A phenylalanine, flanked by glutamates and a stretch of leucine and alanines, stands out on the helical site considered here. The target is an antibiotic biosynthesis monooxygenase domain-containing protein from Actinomycetes, and its partner is a 78-residue minibinder.

Target sequence: MFSRIVSMKIREGARADFLDAISRSAVSSVRDEPGCLRFDVCADRLDPHRFFLYQLYTDDEAAEAHRFTEHFLAMSAAADRFVEPGTQIDYSTDVVFGAS

Starting binder: GMEIFMRILKEIVKILKPLTPEQREKLYDMTGDLYKEVVGLSDEEIKEHYKAWVPKVAKLRGLSEEGTNKLYDIVDSN

Here is the predicted structure of the unmutated complex.
Amino acid sequence: MFSRIVSMKIREGARADFLDAISRSAVSSVRDEPGCLRFDVCADRLDPHRFFLYQLYTDDEAAEAHRFTEHFLAMSAAADRFVEPGTQIDYSTDVVFGAS
Amino acid sequence: GMEIFMRILKEIVKILKPLTPEQREKLYDMTGDLYKEVVGLSDEEIKEHYKAWVPKVAKLRGLSEEGTNKLYDIVDSN
């Protein structure tokens, strides 16, 4: 299994619109992508504008397929309105152990 | 609208594969840029934007003239 972990800071005043957009994208991914096993959106308890995405895929091919979906392209096109520049950090990881 | 955009994209990506990791990242960026250009446009306008985009992705992948013509055919046939 392959996971992608993303951290980003959301612009002042954009939090509500970001949550509306990212939650729709997350629902679409889990519903419409057979290889998307989980898509969590987490807010930092100490900085409510800092968010973390946890995305779990069956393999890296499934994670790559996600990036050619309409809901990803739409969210990616909108990201400049939400994300404070220079604050996004992406991690591409292999799952070495998972407890379920 | 976006239905034709996604239909053409899926067919083109099939022709472009396999890609190196570097080529994939560039293709993602180029695809995102194209999507932004065509949001809200008519099917004919989307096809015009695709025709301008085809040579860029053909160059990225290093397609022959024959391979490049297949991409134009995909755009024209949709």
């Amino acid at each position: 299994m392959f996971s992608r972990i993303v951290s980003m800071k959301i612009r002042e005043g954009a939090r509500a619109d970001f949550l509306d957009a990212i939650s729709r994208s997350a629902v679409s991914s889990v519903r419409d992508e057979p290889g998307c096993l989980r898509f969590d959106v987490c807010a930092d308890r100490l900085d409510p504008h800092r968010f973390f995405l946890y995305q779990l895929y069956t393999d890296d091919e499934a994670a790559e397929a996600h990036r050619f979906t309409e809901h990803f392209l739409a969210m990616s096109a909108a990201a400049d309105r939400f994300v404070e520049p220079g604050t996004q950090i992406d991690y591409s990881t292999d799952v070495v152990f998972g407890a379920s | 609208g976006m239905e034709i955009f996604m239909r053409i994209l899926k067919e083109i990506v099939k022709i472009l594969k396999p890609l190196t990791p570097e080529q994939r990242e560039k293709l993602y960026d180029m695809t995102g840029d194209l999507y932004k250009e065509v949001v809200g446009l008519s099917d004919e306008e989307i096809k015009e934007h695709y025709k301008a985009w085809v040579p860029k992705v053909a160059k990225l992948r290093g397609l022959s003239e024959e391979g490049t013509n297949k991409l134009y055919d995909i755009v024209d046939s949709n």

Every structure and every effect on binding described here comes from computation, with nothing measured in the laboratory. Each mutant is made from the current lead, initially the starting binder, and compared with it.

Problem. In binder helix 2, Arg24 grazes target Glu64, while Tyr35 rests on target Leu73, Ala74 and Ala77. What follows from changing arginine 24 to lysine and tyrosine 35 to asparagine?

Solution. The pair is expected to reduce affinity and is dropped. Lys24 forms a salt bridge with Glu64. Asn35 touches Leu73 and hydrogen-bonds to its backbone but leaves both alanines. The new polar contacts may not repay the lost nonpolar cover.

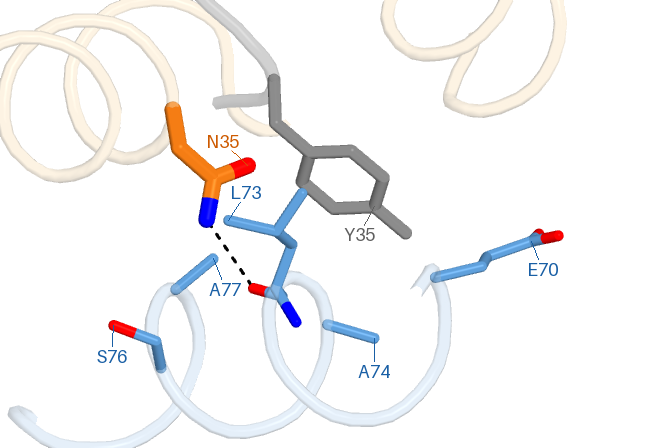
Tyrosine 35 to asparagine near target Leu73, Ala74 and Ala77, with the old side chain gray, the new one orange and target residues blue. Dashes in these pictures mark polar contacts in a single prediction; some don't hold up in repeat predictions, and the text doesn't count them.

Problem. Binder Tyr35 covers target Leu73, Ala74 and Ala77. How does a larger ring, tyrosine 35 to tryptophan, fare?

Solution. It is predicted to be harmful, so tyrosine stays. Trp35 keeps Leu73 and Ala74 but trades Ala77 for target Glu70, suggesting that the bulkier ring fits this patch less well.

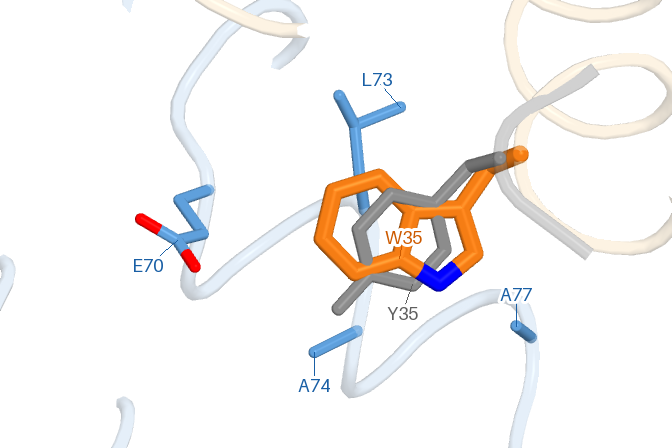
Tyrosine 35 to tryptophan beside target Glu70, Leu73, Ala74 and Ala77.

Problem. In binder helix 2, Glu25 forms a salt bridge with target Arg67, and Tyr35 lies on the leucine and alanine patch. What about glutamate 25 to aspartate with tyrosine 35 to methionine?

Solution. These mutations are expected to reduce affinity sharply, and neither is kept. The mutant cannot be placed reliably on the target, so contacts cannot tell us whether the shorter acid or the missing ring matters more.

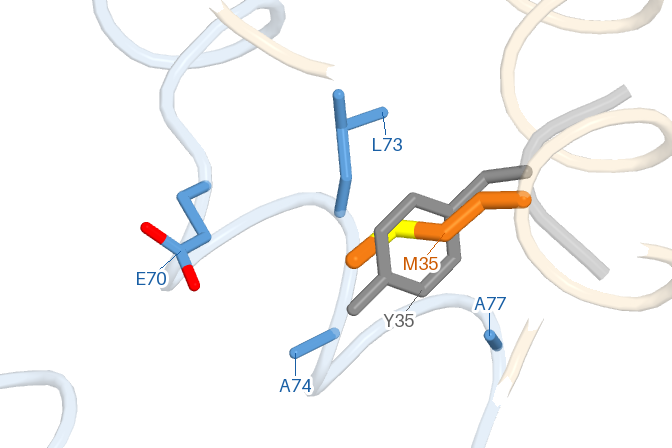
Tyrosine 35 to methionine beside target Glu70, Leu73, Ala74 and Ala77.

Problem. Also in binder helix 2, Tyr28 meets target Glu64, Arg67 and Phe68, and Thr31 meets target Phe68 and Leu73. What do tyrosine 28 to phenylalanine and threonine 31 to tyrosine do?

Solution. Together they are predicted to be harmful, and the current lead stands. The binding geometry is uncertain. A lost hydroxyl at 28 or crowding at 31 could be responsible.

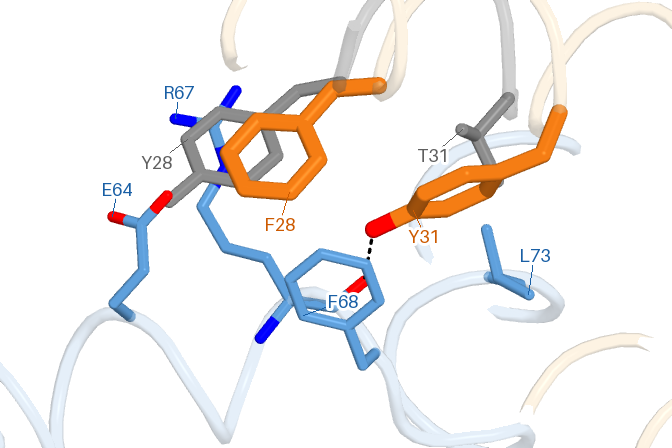
Tyrosine 28 to phenylalanine and threonine 31 to tyrosine, with target Glu64, Arg67, Phe68 and Leu73.

Problem. The binder's Tyr35 ring lies across target Leu73, Ala74 and Ala77. What is the effect of tyrosine 35 to glutamate?

Solution. The mutation is predicted to be very harmful and is discarded. No dependable model of the complex emerges, but a carboxylate would plausibly pay heavily for shedding water against nonpolar side chains.

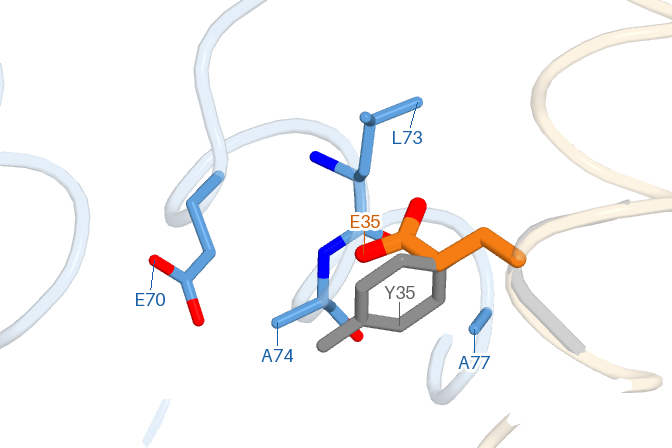
Tyrosine 35 to glutamate, laid onto the earlier design's pose, near target Leu73, Ala74 and Ala77.

Problem. Val13 in binder helix 1 touches target Phe68, while Pro21, in a binder loop, has no lasting target contact. What comes of valine 13 to arginine with proline 21 to glycine?

Solution. The pair is expected to enhance affinity, and this mutant becomes the current lead. Arg13 keeps the Phe68 contact and adds a salt bridge to target Glu64, while Gly21 stays off the interface. Arginine's long stem and charged tip plausibly suit a ring beside an acid, though neither mutation is tested alone.

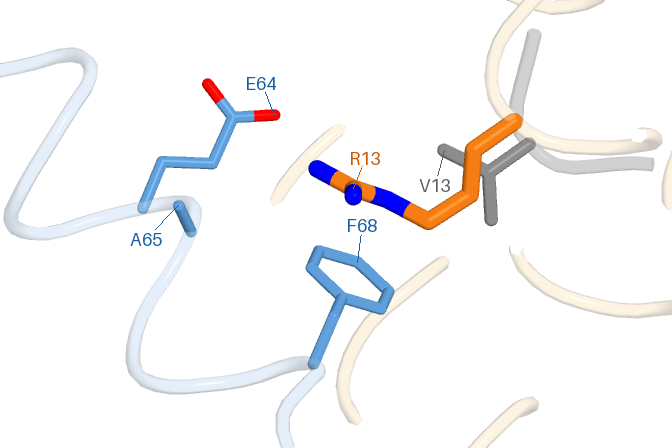
Valine 13 to arginine beside target Glu64, Ala65 and Phe68.

Problem. Glu44 in binder helix 3 makes no consistent contact with the target. What does glutamate 44 to alanine do?

Solution. It is predicted to be harmless but offers no clear gain, so it is not adopted. Ala44 also lacks a target partner, which probably explains the indifference.

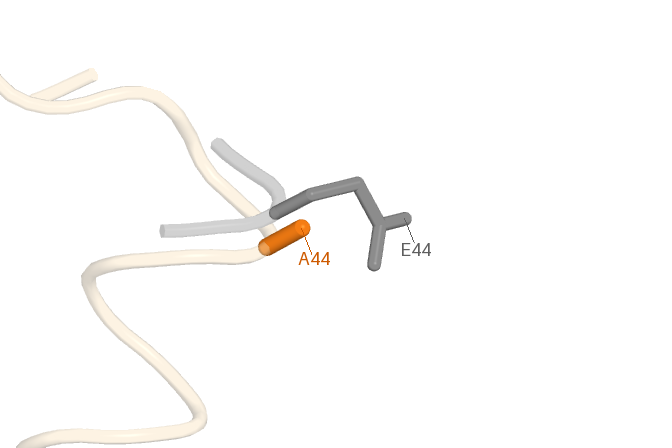
Glutamate 44 to alanine, with no target residue near enough to draw.

Problem. Ile8 in binder helix 1 has no regular target partner, whereas binder Thr31 touches target Phe68 and Leu73. How do isoleucine 8 to methionine and threonine 31 to valine fare?

Solution. The combination is predicted to be helpful, and both enter the current lead. Met8 remains off the interface, and Val31 keeps threonine's partners. Binder Leu9 now reaches Phe68, while binder Glu25 loses its bridge to target Arg67. Swapping a hydroxyl for a methyl may suit this greasy spot, but Met8 could also contribute.

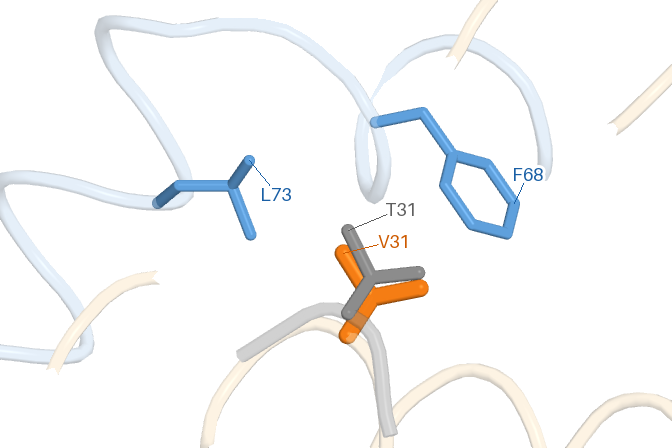
Threonine 31 to valine beside target Phe68 and Leu73.

Problem. In binder helix 1, Met2 brushes target Glu70, and Met6 lies against target Thr69, Glu70 and Leu73. What happens with methionine 2 to arginine and methionine 6 to tyrosine?

Solution. The pair is expected to reduce affinity greatly and is dropped. Arg2 gains a salt bridge to Glu70, while Tyr6 retains Glu70 and Leu73 but loses Thr69. A rigid ring may fit less well than flexible methionine, although these modest changes hardly explain so large an effect.

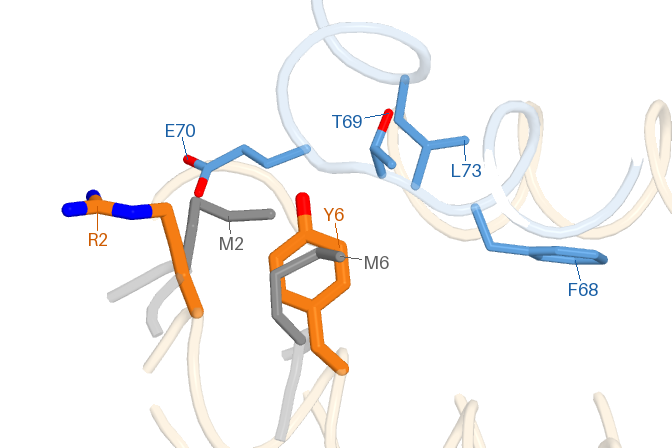
Methionine 6 to tyrosine and methionine 2 to arginine near target Thr69, Glu70 and Leu73.

Problem. Binder Tyr28 spans target Glu64, Arg67 and Phe68. What results from tyrosine 28 to asparagine?

Solution. This is predicted to be harmful, so Tyr28 remains. Asn28 reaches only Arg67, and binder Val31 slips off Phe68. A new salt bridge from binder Arg13 to target Glu61 apparently cannot replace the broad surface of the ring.

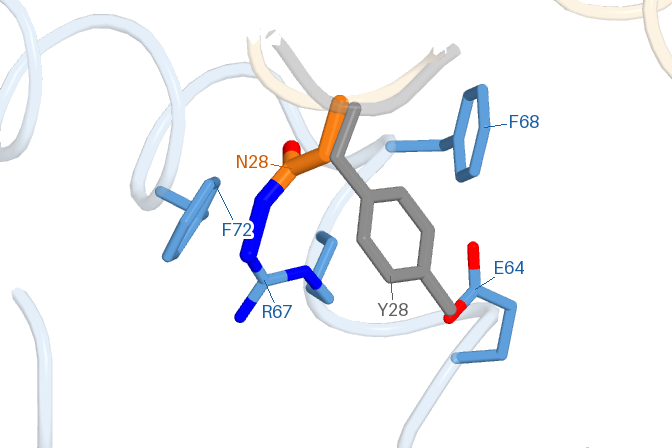
Tyrosine 28 to asparagine beside target Glu64, Arg67 and Phe68.

Problem. Leu9 in binder helix 1 contacts target Phe68, and binder Tyr28 contacts target Glu64, Arg67 and Phe68. What about leucine 9 to phenylalanine with tyrosine 28 to leucine?

Solution. The exchange is expected to reduce affinity and is not kept. Phe9 still meets Phe68, but Leu28 misses Glu64, and binder Val31 loses target Phe68 and Leu73. Binder Glu25 regains Arg67 and binder Tyr35 picks up target Glu70, so the helices may be settling into a different, poorer fit.

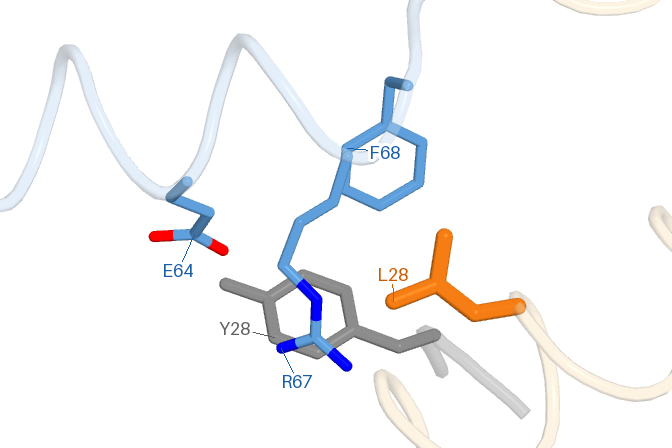
Tyrosine 28 to leucine beside target Glu64, Arg67 and Phe68.

Problem. Binder Val31 sits against target Phe68 and Leu73, and binder Tyr35 against target Leu73, Ala74 and Ala77. What do valine 31 to methionine and tyrosine 35 to methionine do?

Solution. They are predicted to be very harmful together, leaving the current lead unchanged. Both methionines keep the old partners, and binder Met2, Arg13 and Glu25 gain target Glu70, Ala65 and Arg4, respectively. However, binder Leu9 and Leu27 lose Phe68, and binder Arg24 loses target Glu64. Looser packing around Phe68 may be the cost.

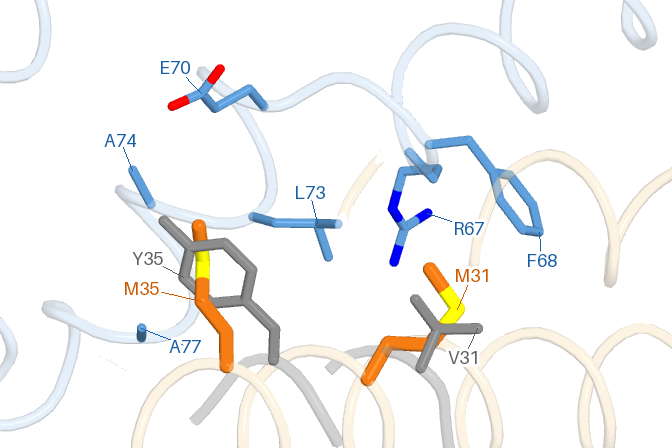
Tyrosine 35 to methionine and valine 31 to methionine near target Phe68, Leu73, Ala74 and Ala77.

Problem. Binder Arg13 pairs with target Glu64 and leans on target Phe68. Binder Tyr28 touches both, plus target Arg67. How do arginine 13 to lysine and tyrosine 28 to phenylalanine fare?

Solution. Though conservative, the pair is expected to reduce affinity and is set aside. Both new residues keep Phe68 but lose Glu64, while binder Glu25 regains its bridge to Arg67. Arginine's reach, tyrosine's hydroxyl or both may help engage Glu64.

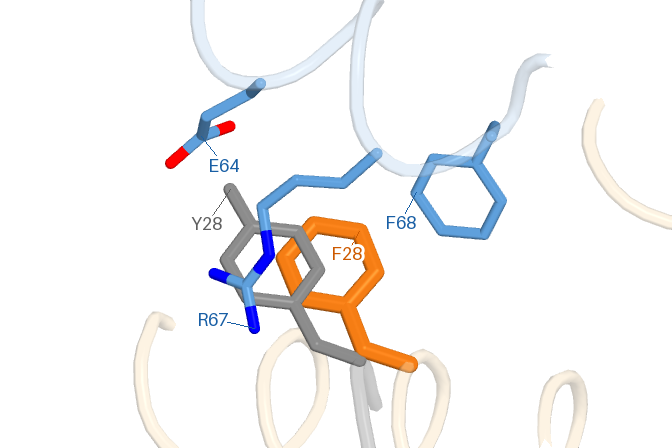
Tyrosine 28 to phenylalanine beside target Glu64, Arg67 and Phe68.

Problem. Binder Leu9 and Tyr28 both border target Phe68, with Tyr28 extending to target Glu64 and Arg67. What follows from leucine 9 to tryptophan and tyrosine 28 to aspartate?

Solution. The combination is predicted to be severely harmful and is discarded. With no trustworthy bound arrangement, reasons are guesses: tryptophan may crowd Phe68, and aspartate may repel Glu64.

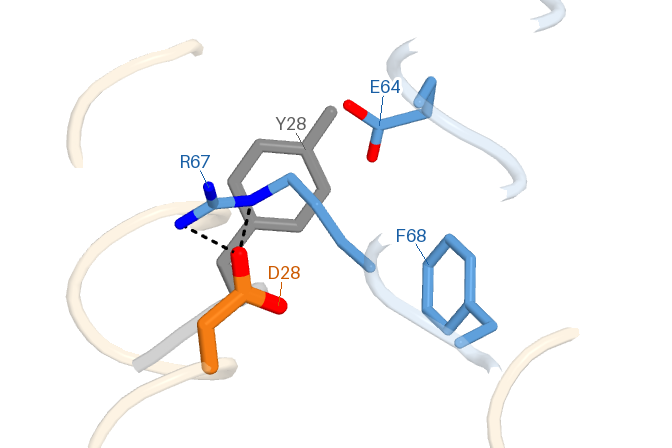
Tyrosine 28 to aspartate beside target Glu64, Arg67 and Phe68.

Problem. Binder Leu9 rests against target Phe68. What is the effect of leucine 9 to lysine?

Solution. It is expected to reduce affinity steeply, so leucine stays. The mutant's placement is unresolved, but burying a charge in this nonpolar cluster is a likely penalty.

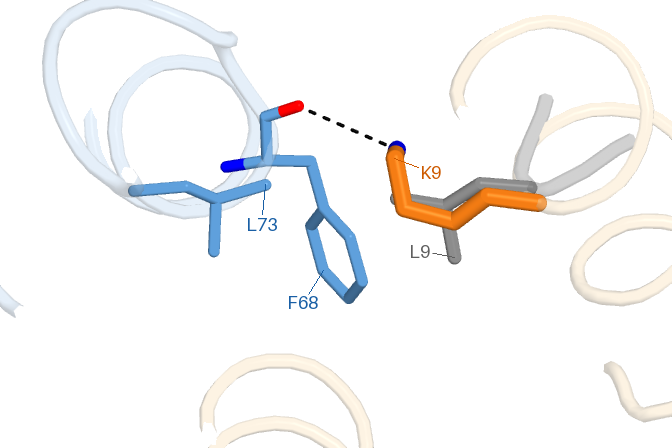
Leucine 9 to lysine near target Phe68 and Leu73.

Problem. Binder Leu9 and Arg13 share target Phe68, and Arg13 also bridges to target Glu64. What comes of leucine 9 to methionine with arginine 13 to tyrosine?

Solution. The pair is predicted to be very harmful and is dropped. Met9 only skims Phe68, while Tyr13 touches both target residues but replaces the salt bridge with a hydrogen bond. Binder Arg24 and Tyr28 lose Glu64, and binder Leu27 loses Phe68. These losses probably outweigh the restored bridge from binder Glu25 to target Arg67.

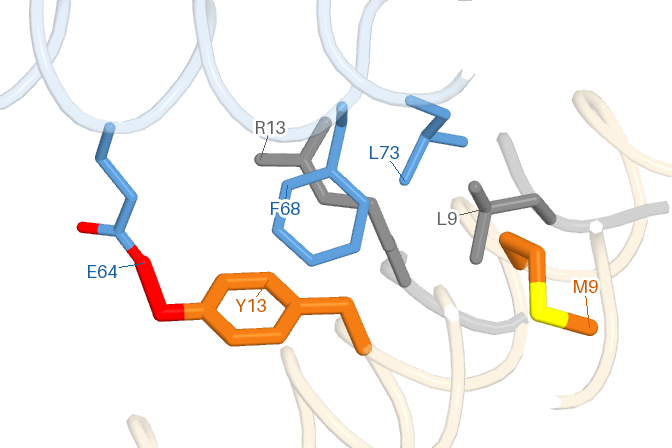
Arginine 13 to tyrosine and leucine 9 to methionine near target Glu64, Phe68 and Leu73.

Problem. Leu27 in binder helix 2 touches target Phe68. What does leucine 27 to isoleucine do?

Solution. This mutation is expected to enhance affinity and joins the current lead. Ile27 itself has no persistent target contact, and binder Arg24 leaves target Glu64. Binder Arg13, however, gains a salt bridge to target Glu61 and settles against target Glu64 and Ala65. The benefit seems indirect, perhaps because the altered branching lets helix 1 sit differently.

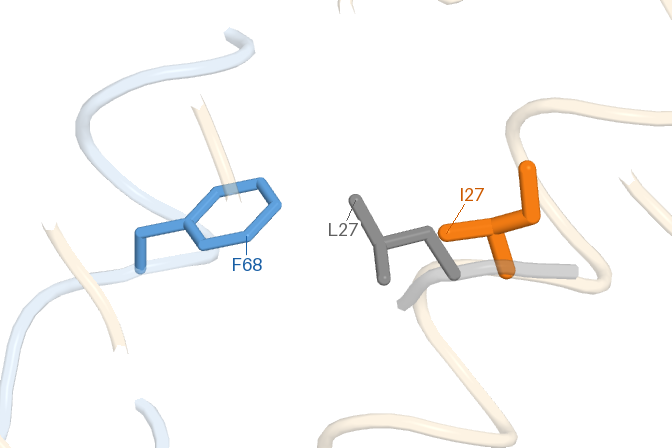
Leucine 27 to isoleucine near target Phe68.

That mutant is the best design overall, with a confidently modelled interface and much better predicted binding than the start. It carries isoleucine 8 to methionine, valine 13 to arginine, proline 21 to glycine, leucine 27 to isoleucine and threonine 31 to valine.

Final binder: GMEIFMRMLKEIRKILKPLTGEQREKIYDMVGDLYKEVVGLSDEEIKEHYKAWVPKVAKLRGLSEEGTNKLYDIVDSN

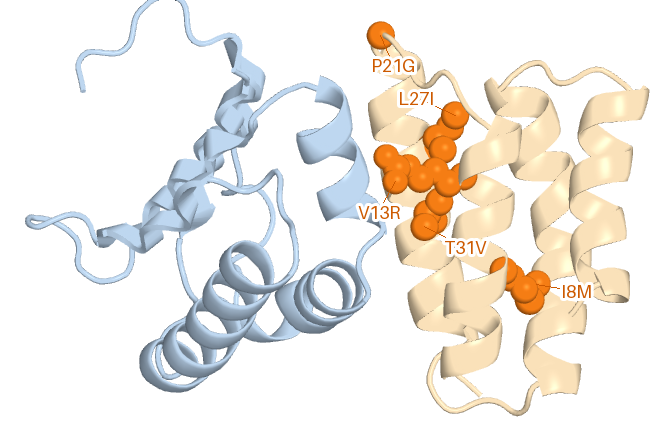
The final complex, with the target pale blue, the binder pale orange and side chains that differ from the start as orange spheres.

The predictions favor a fitted nonpolar collar around target Phe68, supplied by binder Leu9, Leu19, Tyr28, Val31 and the stem of Arg13. At binder position 27, isoleucine is preferred even though it gives up direct contact. Tyrosine is favored at 28, spanning target Glu64, Arg67 and Phe68, and at 35, covering target Leu73, Ala74 and Ala77. Binder Met6 and Lys36 extend that cover.

Around this core, the predictions favor complementary charges. Binder Arg13 and Lys17 pair with target Glu61 and Glu64, binder Arg24 with target Asp60, and binder Glu25 with target Arg67. The predictions argue against lysine at binder position 9, glutamate or tryptophan at 35, and a small polar residue at 28. Larger side chains at 6, 9 and 31 also look unfavorable, though they appear only in paired mutations. An extra salt bridge often fails to rescue predicted affinity when packing is lost nearby.